Researcher: The target is a rhodanese-like domain protein from Anoxybacillus: MELLLALVVSTIIYELYIRYVPVCGVSMISKTQLPNIKHAAVIDLREYNEATALPVPTAIPLPLSYIKRNYHQIPYKEVILITSDAITTNLGVRKLKRYGFQIKGVCCLEINPTIKTA

The starting antibody Fv, numbered sequentially along its heavy (H:) and light (L:) chains, is: VH: QVQLQESGPGLVKPSETLSVTCTVSGGSISSGNYFWGWIRQPPGKGLEWIGSIYSSEYTYYNPSLKSRVTISVDTSKNQFSLKLSSVTAADTAVYYCARLEKIVDPEHPGQLFFSFDHWGQGTLVTVSS VL: DIQMTQSPSTLSASVGDSVTITCRASQSVYISLAWYQQKPGKAPKLLIYKASSLQSGVPSRFSGSGSGTEFTLTISSLQPDDFATYYCQQSIDQPFTFGQGTKLEIK

The predicted pose of the binder on its target:
């Protein structure tokens, strides 16, 4: 009983950690710097609807949920990640580092439909 | 269908700026899934990508030319333009404008494909004293 | 930069022949490869994209194959209109680069 509760609590703490604790040493890159990136793959981790609403036209569309099955199709070991929020950033950075990628930077894009319509 | 047409002076003096404009008809330069690019071909030689633009926000340049090249868009005239500064005889070429189509294929989710699906006729620009 | 090397540089053939042009990349371009046809004094025309997909309006006698570093363009049953220069182009990484060209001449 106590061992099972400890495993459940530890799992919950781990899941919160990977989502909410930022990864150290990861640089944030602005949208305007993206065309200057060389020798790195630009990976769009956003869901397709988010990517359509605020396009990054040379980013490889690979939503976070698809990475496990498809990471070996990424052409470079150095990557720039396009994300929609801090949780996606933290999960994406950890997942790609686990697959052996070097995170050269992250571009976090807030989806704001009122900016497009205003 | 979409058509592209280059225009500009055919002769440019060394050290000056080469300027070519592409007029797009049969479609909007602001539409969807396209970049607008410049490719050049020296007489009797192969093709070299110069750069491409996606809206006024994303401009991509060949590193070999990046210090001398500017690509811009005029949406009101449905045109995009190339400026290449400090030209020499090595910049003598036929200059093509072209539409670059981006293709996303669900069967290849980690990949992005580009091809130049429509080209202008080309305009020869000669750099000569 | 990814170098694209075509072979042969020049190819002589007769109407009705089938020919194959080869394109080699200096590193893997996966299937991010296009083929273009260029006639003298004219702009290039897109034939094949994604290594093997036929562009709309291109005759079915043109076909492409390959992946990674080795690609081929095959033209079956040559027509007089097919005598031109052919270029491959990779689009996996910028700068986009073209092969040096293969000139297909009438024998």
């Amino acid at each position: 009983m106590e061992l099972l509760l400890a495993l459940v609590v530890s799992t919950i703490i781990y899941e919160l950690y990977i989502r909410y604790v930022p990864v150290c040493g990861v640089s944030m890159i602005s949208k305007t710097q993206l065309p200057n990136i060389k020798h790195a793959a630009v990976i769009d981790l956003r869901e397709y609807n988010e990517a359509t609403a605020l396009p990054v036209p040379t980013a490889i569309p690979l939503p976070l949920s698809y990475i496990k099955r498809n990471y070996h199709q990424i052409p470079y070991k150095e990557v720039i990640l396009i994300t929609s929020d801090a949780i996606t950033t933290n999960l994406g950075v950890r997942k790609l580092k686990r697959y052996g990628f070097q995170i050269k930077g992250v571009c976090c894009l807030e989806i704001n439909p009122t900016i497009k319509t205003a | 269908q979409v058509q592209l047409q280059e225009s500009g002076p055919g002769l440019v003096k060394p050290s000056e700026t080469l300027s070519v404009t592409c007029t797009v008809s049969g479609g909007s330069i602001s539409s969807g899934n396209y970049f607008w690019g410049w490719i050049r071909q020296p007489p009797g030689k192969g093709l070299e990508w110069i750069g491409s633009i996606y809206s006024s926000e994303y401009t991509y340049y060949n590193p070999s030319l990046k210090s001398r090249v500017t690509i811009s868009v005029d949406t009101s005239k449905n045109q995009f333009s190339l400026k290449l500064s400090s030209v020499t005889a090595a910049d003598t070429a036929v200059y093509y404008c072209a539409r670059l189509e981006k293709i996303v294929d669900p069967e290849h989710p980690g990949q992005l494909f580009f091809s130049f699906d429509h080209w202008g006729q080309g305009t020869l620009v000669t750099v000569s004293s | 930069d990814i170098q694209m090397t075509q072979s042969p540089s020049t190819l002589s053939a007769s109407v009705g022949d089938s020919v194959t042009i080869t394109c080699r990349a200096s590193q893997s371009v996966y299937i991010s490869l296009a083929w273009y046809q260029q006639k003298p004094g004219k702009a290039p025309k897109l034939l094949i994209y994604k290594a093997s997909s036929l562009q709309s309006g291109v005759p079915s006698r043109f076909s492409g194959s390959g992946s990674g570093t080795e690609f081929t363009l095959t033209i079956s049953s040559l027509q007089p209109d097919d005598f031109a220069t052919y270029y491959c182009q990779q689009s996996i990484d910028q700068p986009f680069t073209f092969g040096q060209g293969t000139k297909l001449e009438i024998k």

Modeller: Nothing here is measured; all structures and outcomes are computed predictions.

Researcher: The first trial changes L:tyrosine 30 to histidine, L:isoleucine 92 to leucine and L:glutamine 94 to threonine. Where does it stand against the start?

Modeller: Ahead in predicted binding, so it becomes the working design. L:His30 keeps the tyrosine's contact with target Gln73 and adds a hydrogen bond to its backbone. L:Leu92 rests against target Pro75, as isoleucine does, and L:Thr94 gives up a glancing contact with target Thr58. H:Val104 and H:Pro106 also reach target Tyr48. The new bond may help, but no mutation is isolated.

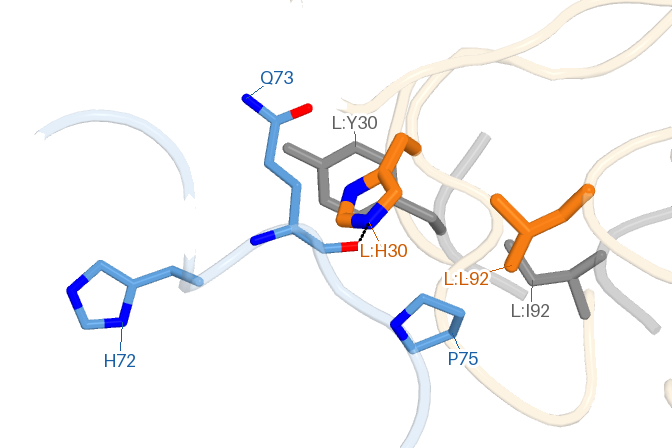
L:tyrosine 30 to histidine and L:isoleucine 92 to leucine, old side chains gray and new orange, with target His72, Gln73 and Pro75 in blue. Here and below, any dashes link polar atoms that lie close in one sampled model; the text follows the consensus of the predictions, so the two can differ.

Researcher: Say whether H:phenylalanine 35 to aspartate, H:tyrosine 58 to arginine and H:valine 104 to glutamine raise binding.

Modeller: They don't; predicted binding falls sharply. In the working design, both rings lie against target Pro57 and the valine meets target Tyr48. The variant has no reliable placement, perhaps because charged and polar groups suit these largely nonpolar contacts poorly.

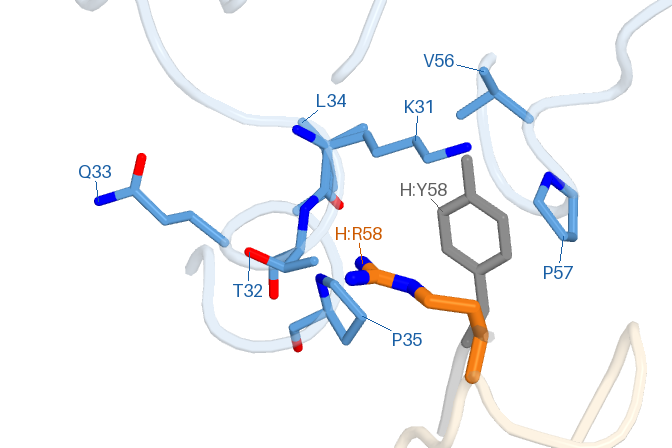
H:tyrosine 58 to arginine, overlaid on the earlier pose near target Lys31, Pro35 and Pro57.

Researcher: Is there an affinity gain from H:phenylalanine 35 to leucine, H:tyrosine 60 to glutamine and L:glutamine 27 to leucine?

Modeller: No, predicted affinity is much reduced, and the binding mode is uncertain. Besides the ring against target Pro57, this removes H:Tyr60, which touches target Pro35 and hydrogen-bonds to target Thr58. L:Gln27 only grazes the target, so the lost rings are likelier causes.

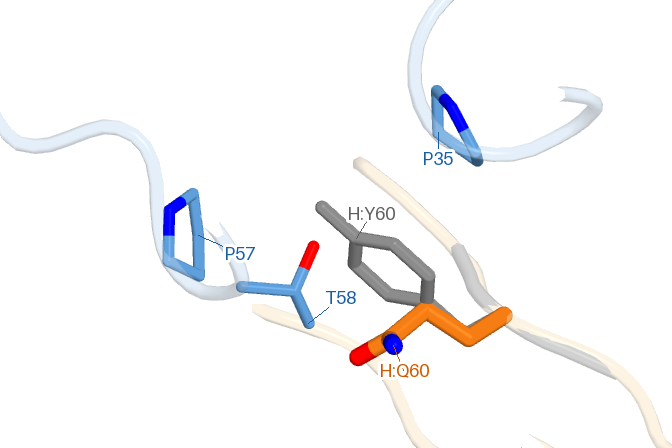
H:tyrosine 60 to glutamine, overlaid on the earlier pose near target Pro35, Pro57 and Thr58.

Researcher: Does H:lysine 102 to methionine make a poorer binder than the working design?

Modeller: Yes, a far poorer one in the prediction, with no settled position. The lysine lies against target Pro57 and hydrogen-bonds to its backbone. Methionine is similar in length but cannot donate that bond, suggesting the charged tip matters.

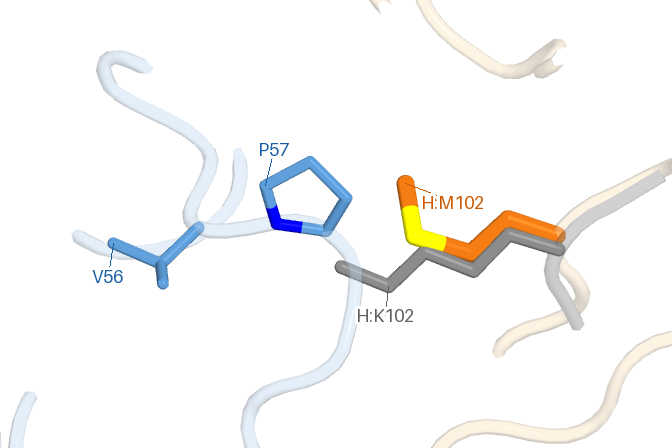
H:lysine 102 to methionine, overlaid on the earlier pose near target Val56 and Pro57.

Researcher: What would you anticipate from H:tyrosine 58 to leucine, H:lysine 102 to glycine and H:glutamine 111 to tyrosine?

Modeller: A steep decline in predicted binding. The original side chains supply packing around target Pro57, the bond to its backbone and a bond to target Gln73, respectively. No dependable complex emerges, and losing the lysine may be enough to explain that.

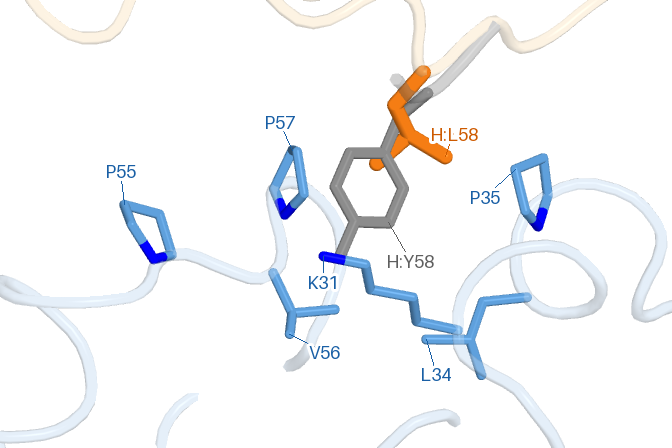
H:tyrosine 58 to leucine, overlaid on the earlier pose near target Lys31, Pro35 and Pro57.

Researcher: Where does a variant with H:phenylalanine 35 to leucine, H:tyrosine 58 to glutamine and H:phenylalanine 114 to leucine stand?

Modeller: Far behind the working design in modelled binding. Two rings against target Pro57 and one against target Thr58 disappear together. The replacements may cover this loop less well, though their contacts can't be assigned.

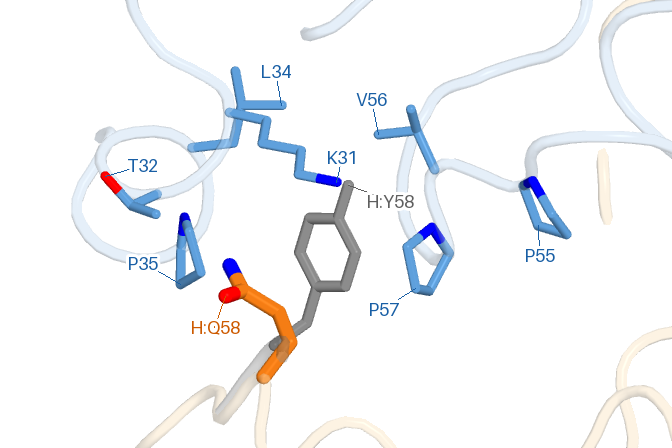
H:tyrosine 58 to glutamine, overlaid on the earlier pose near target Lys31, Pro35 and Pro57.

Researcher: Say whether H:phenylalanine 35 to leucine alone raises binding.

Modeller: It doesn't; it greatly lowers predicted binding and leaves the placement unclear. Leucine is still hydrophobic, but this working design seems to need the broader ring against target Pro57.

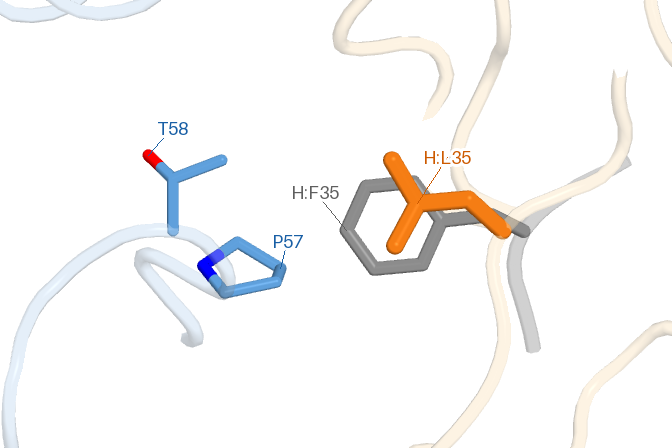
H:phenylalanine 35 to leucine, with target Pro57 and Thr58.

Researcher: Is H:tyrosine 54 to arginine a gain-of-affinity mutation?

Modeller: No, computed affinity drops a long way. The tyrosine sits against target Pro55 and Pro57, and aromatic faces generally pair well with proline rings. A flexible, charged arginine probably cannot reproduce that fit, and no convincing arrangement appears.

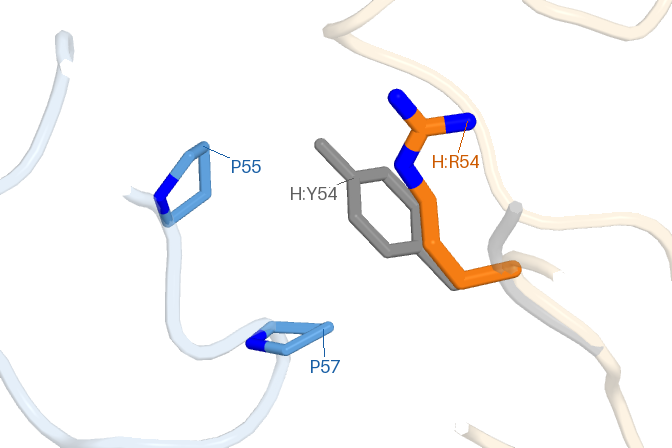
H:tyrosine 54 to arginine, overlaid on the earlier pose near target Pro55 and Pro57.

Researcher: Is the H:glutamine 111 to leucine variant a poorer binder?

Modeller: No, it is predicted to be about equivalent, and the working design keeps glutamine. Leucine trades a hydrogen bond and packing with target Gln73 for packing against target Pro75, while other contacts shift. That bond appears replaceable.

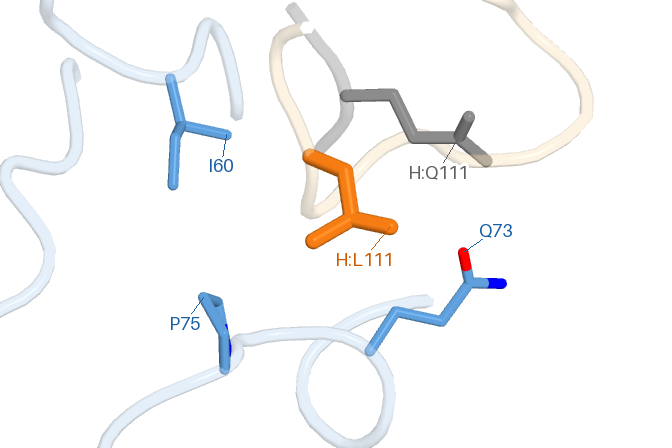
H:glutamine 111 to leucine, with target Ile60, Gln73 and Pro75.

Researcher: What would you expect from H:threonine 59 to isoleucine, H:lysine 102 to arginine and H:histidine 108 to tyrosine?

Modeller: An improvement in predicted binding, and all three enter the working design. H:Arg102 keeps the backbone bond to target Pro57 and adds one to target Ala59, plausibly because its guanidinium spreads donors more widely. H:Ile59 skims target Pro35 just as threonine does, and H:Tyr108 gains a faint contact with target Gln73. Elsewhere, L:His30 bonds to the backbone of target Pro75, while H:Val104 leaves target Tyr48. Arginine is a tempting explanation, but the gain belongs to the set.

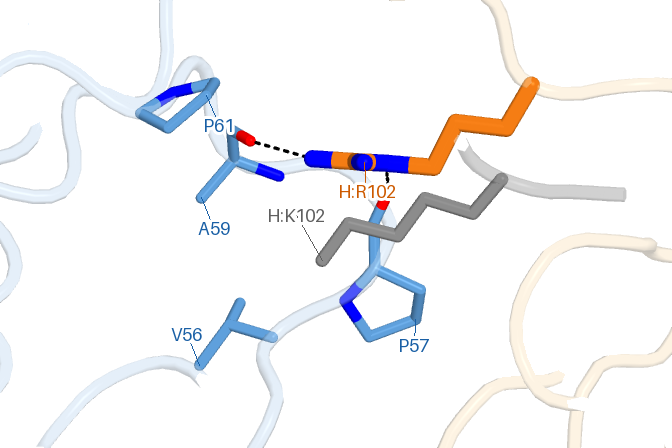
H:lysine 102 to arginine, with target Val56, Pro57, Ala59 and Pro61.

Researcher: Where do H:glutamate 57 to leucine, H:arginine 102 to leucine and L:proline 95 to aspartate leave binding?

Modeller: Predicted to be far behind the working design, without a trustworthy pose. The leucines can make neither the glutamate's salt bridge to target Lys31 nor the arginine's backbone bonds. L:Pro95 only brushes target Lys38, though it may shape its own loop.

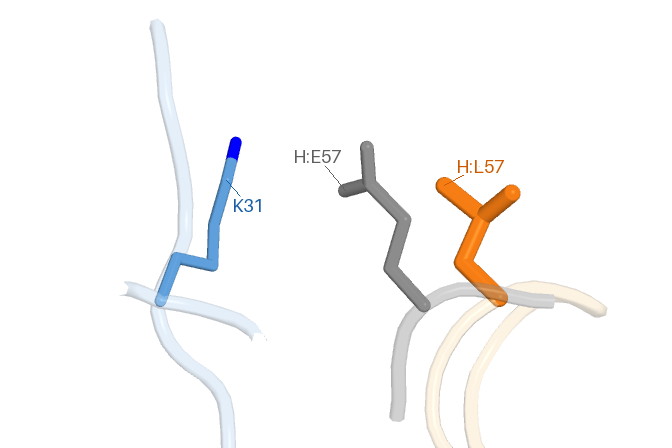
H:glutamate 57 to leucine, overlaid on the earlier pose near target Lys31.

Researcher: Say whether H:phenylalanine 35 to leucine raises binding in the current working design.

Modeller: It does in the prediction, and it is carried forward. Leucine keeps contact with target Pro57 but loses target Thr58, while H:Tyr60 gains contact with that proline. The same mutation is very costly before H:Ile59, H:Arg102 and H:Tyr108 arrive, so context matters. Firmer anchoring may allow a smaller side chain, but the contacts don't fully explain the reversal.

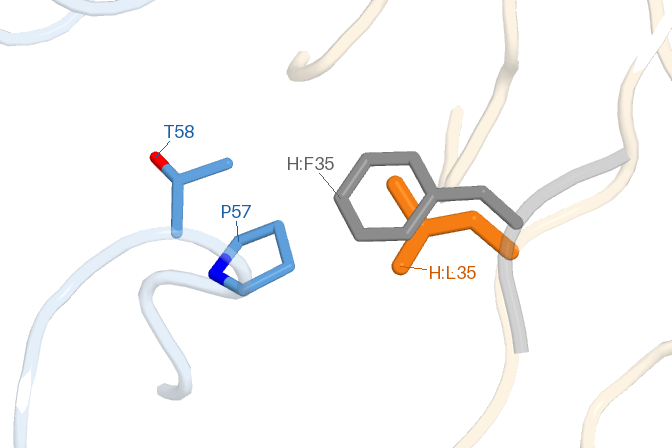
H:phenylalanine 35 to leucine, with target Pro57 and Thr58.

Researcher: Is H:arginine 102 to glycine a gain-of-affinity mutation?

Modeller: No, expected affinity falls heavily and the complex becomes ill-defined. Glycine has no side chain to reach the backbone of target Pro57 and Ala59, which supports an anchoring role for this position.

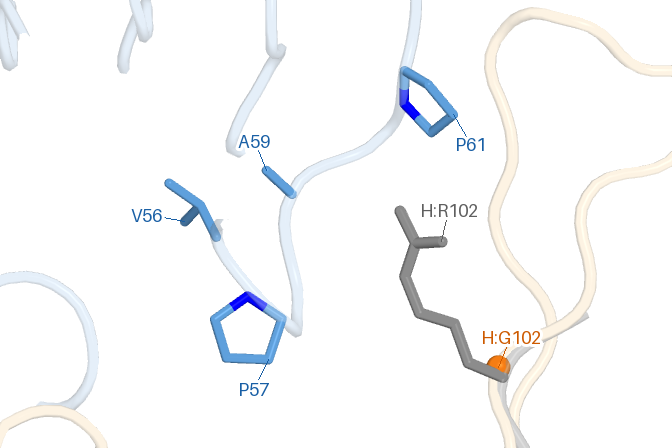
H:arginine 102 to glycine, with target Val56, Pro57, Ala59 and Pro61.

Researcher: Do H:tyrosine 54 to isoleucine, H:isoleucine 59 to tryptophan and L:threonine 94 to leucine make a poorer binder?

Modeller: Yes, much poorer as modelled, with its contacts unresolved. The ring against target Pro55 and Pro57 goes, a bulky tryptophan replaces a light touch on target Pro35, and the bond from the L:Thr94 backbone to target Lys38 could be disturbed. Any of these may contribute.

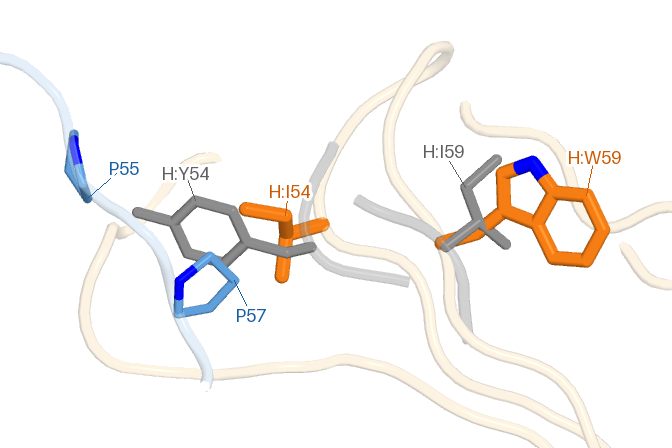
H:tyrosine 54 to isoleucine and H:isoleucine 59 to tryptophan, overlaid on the earlier pose near target Pro55 and Pro57.

Researcher: Which design is best overall?

Modeller: The one carrying H:Leu35, H:Ile59, H:Arg102, H:Tyr108, L:His30, L:Leu92 and L:Thr94, predicted to bind far better than the start through a confidently modelled interface: VH: QVQLQESGPGLVKPSETLSVTCTVSGGSISSGNYLWGWIRQPPGKGLEWIGSIYSSEYIYYNPSLKSRVTISVDTSKNQFSLKLSSVTAADTAVYYCARLERIVDPEYPGQLFFSFDHWGQGTLVTVSS VL: DIQMTQSPSTLSASVGDSVTITCRASQSVHISLAWYQQKPGKAPKLLIYKASSLQSGVPSRFSGSGSGTEFTLTISSLQPDDFATYYCQQSLDTPFTFGQGTKLEIK

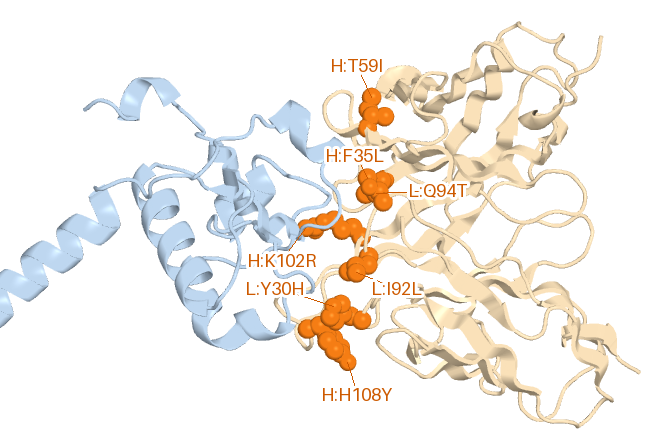
The final complex, target pale blue and binder pale orange, with side chains that differ from the start as orange spheres.

Researcher: What does this target want from a binder?

Modeller: The predictions favor a grip on the target's loop from Pro55 to Ala59. Its backbone calls for a long, positively charged hydrogen-bond donor at H:102, arginine in the best design. Its prolines and threonine suit aromatic rings at H:54, H:58, H:60 and H:114, though only H:54 is tested alone. Around this core, the best design pairs H:Glu57 with target Lys31 and sets L:His30 and L:Leu92 against target Pro75, while H:111 accepts glutamine or leucine.

The predictions disfavor removing the H:102 donor or exchanging those rings for charged or smaller side chains. At H:35, they favor leucine over phenylalanine only with H:Ile59, H:Arg102 and H:Tyr108 in place.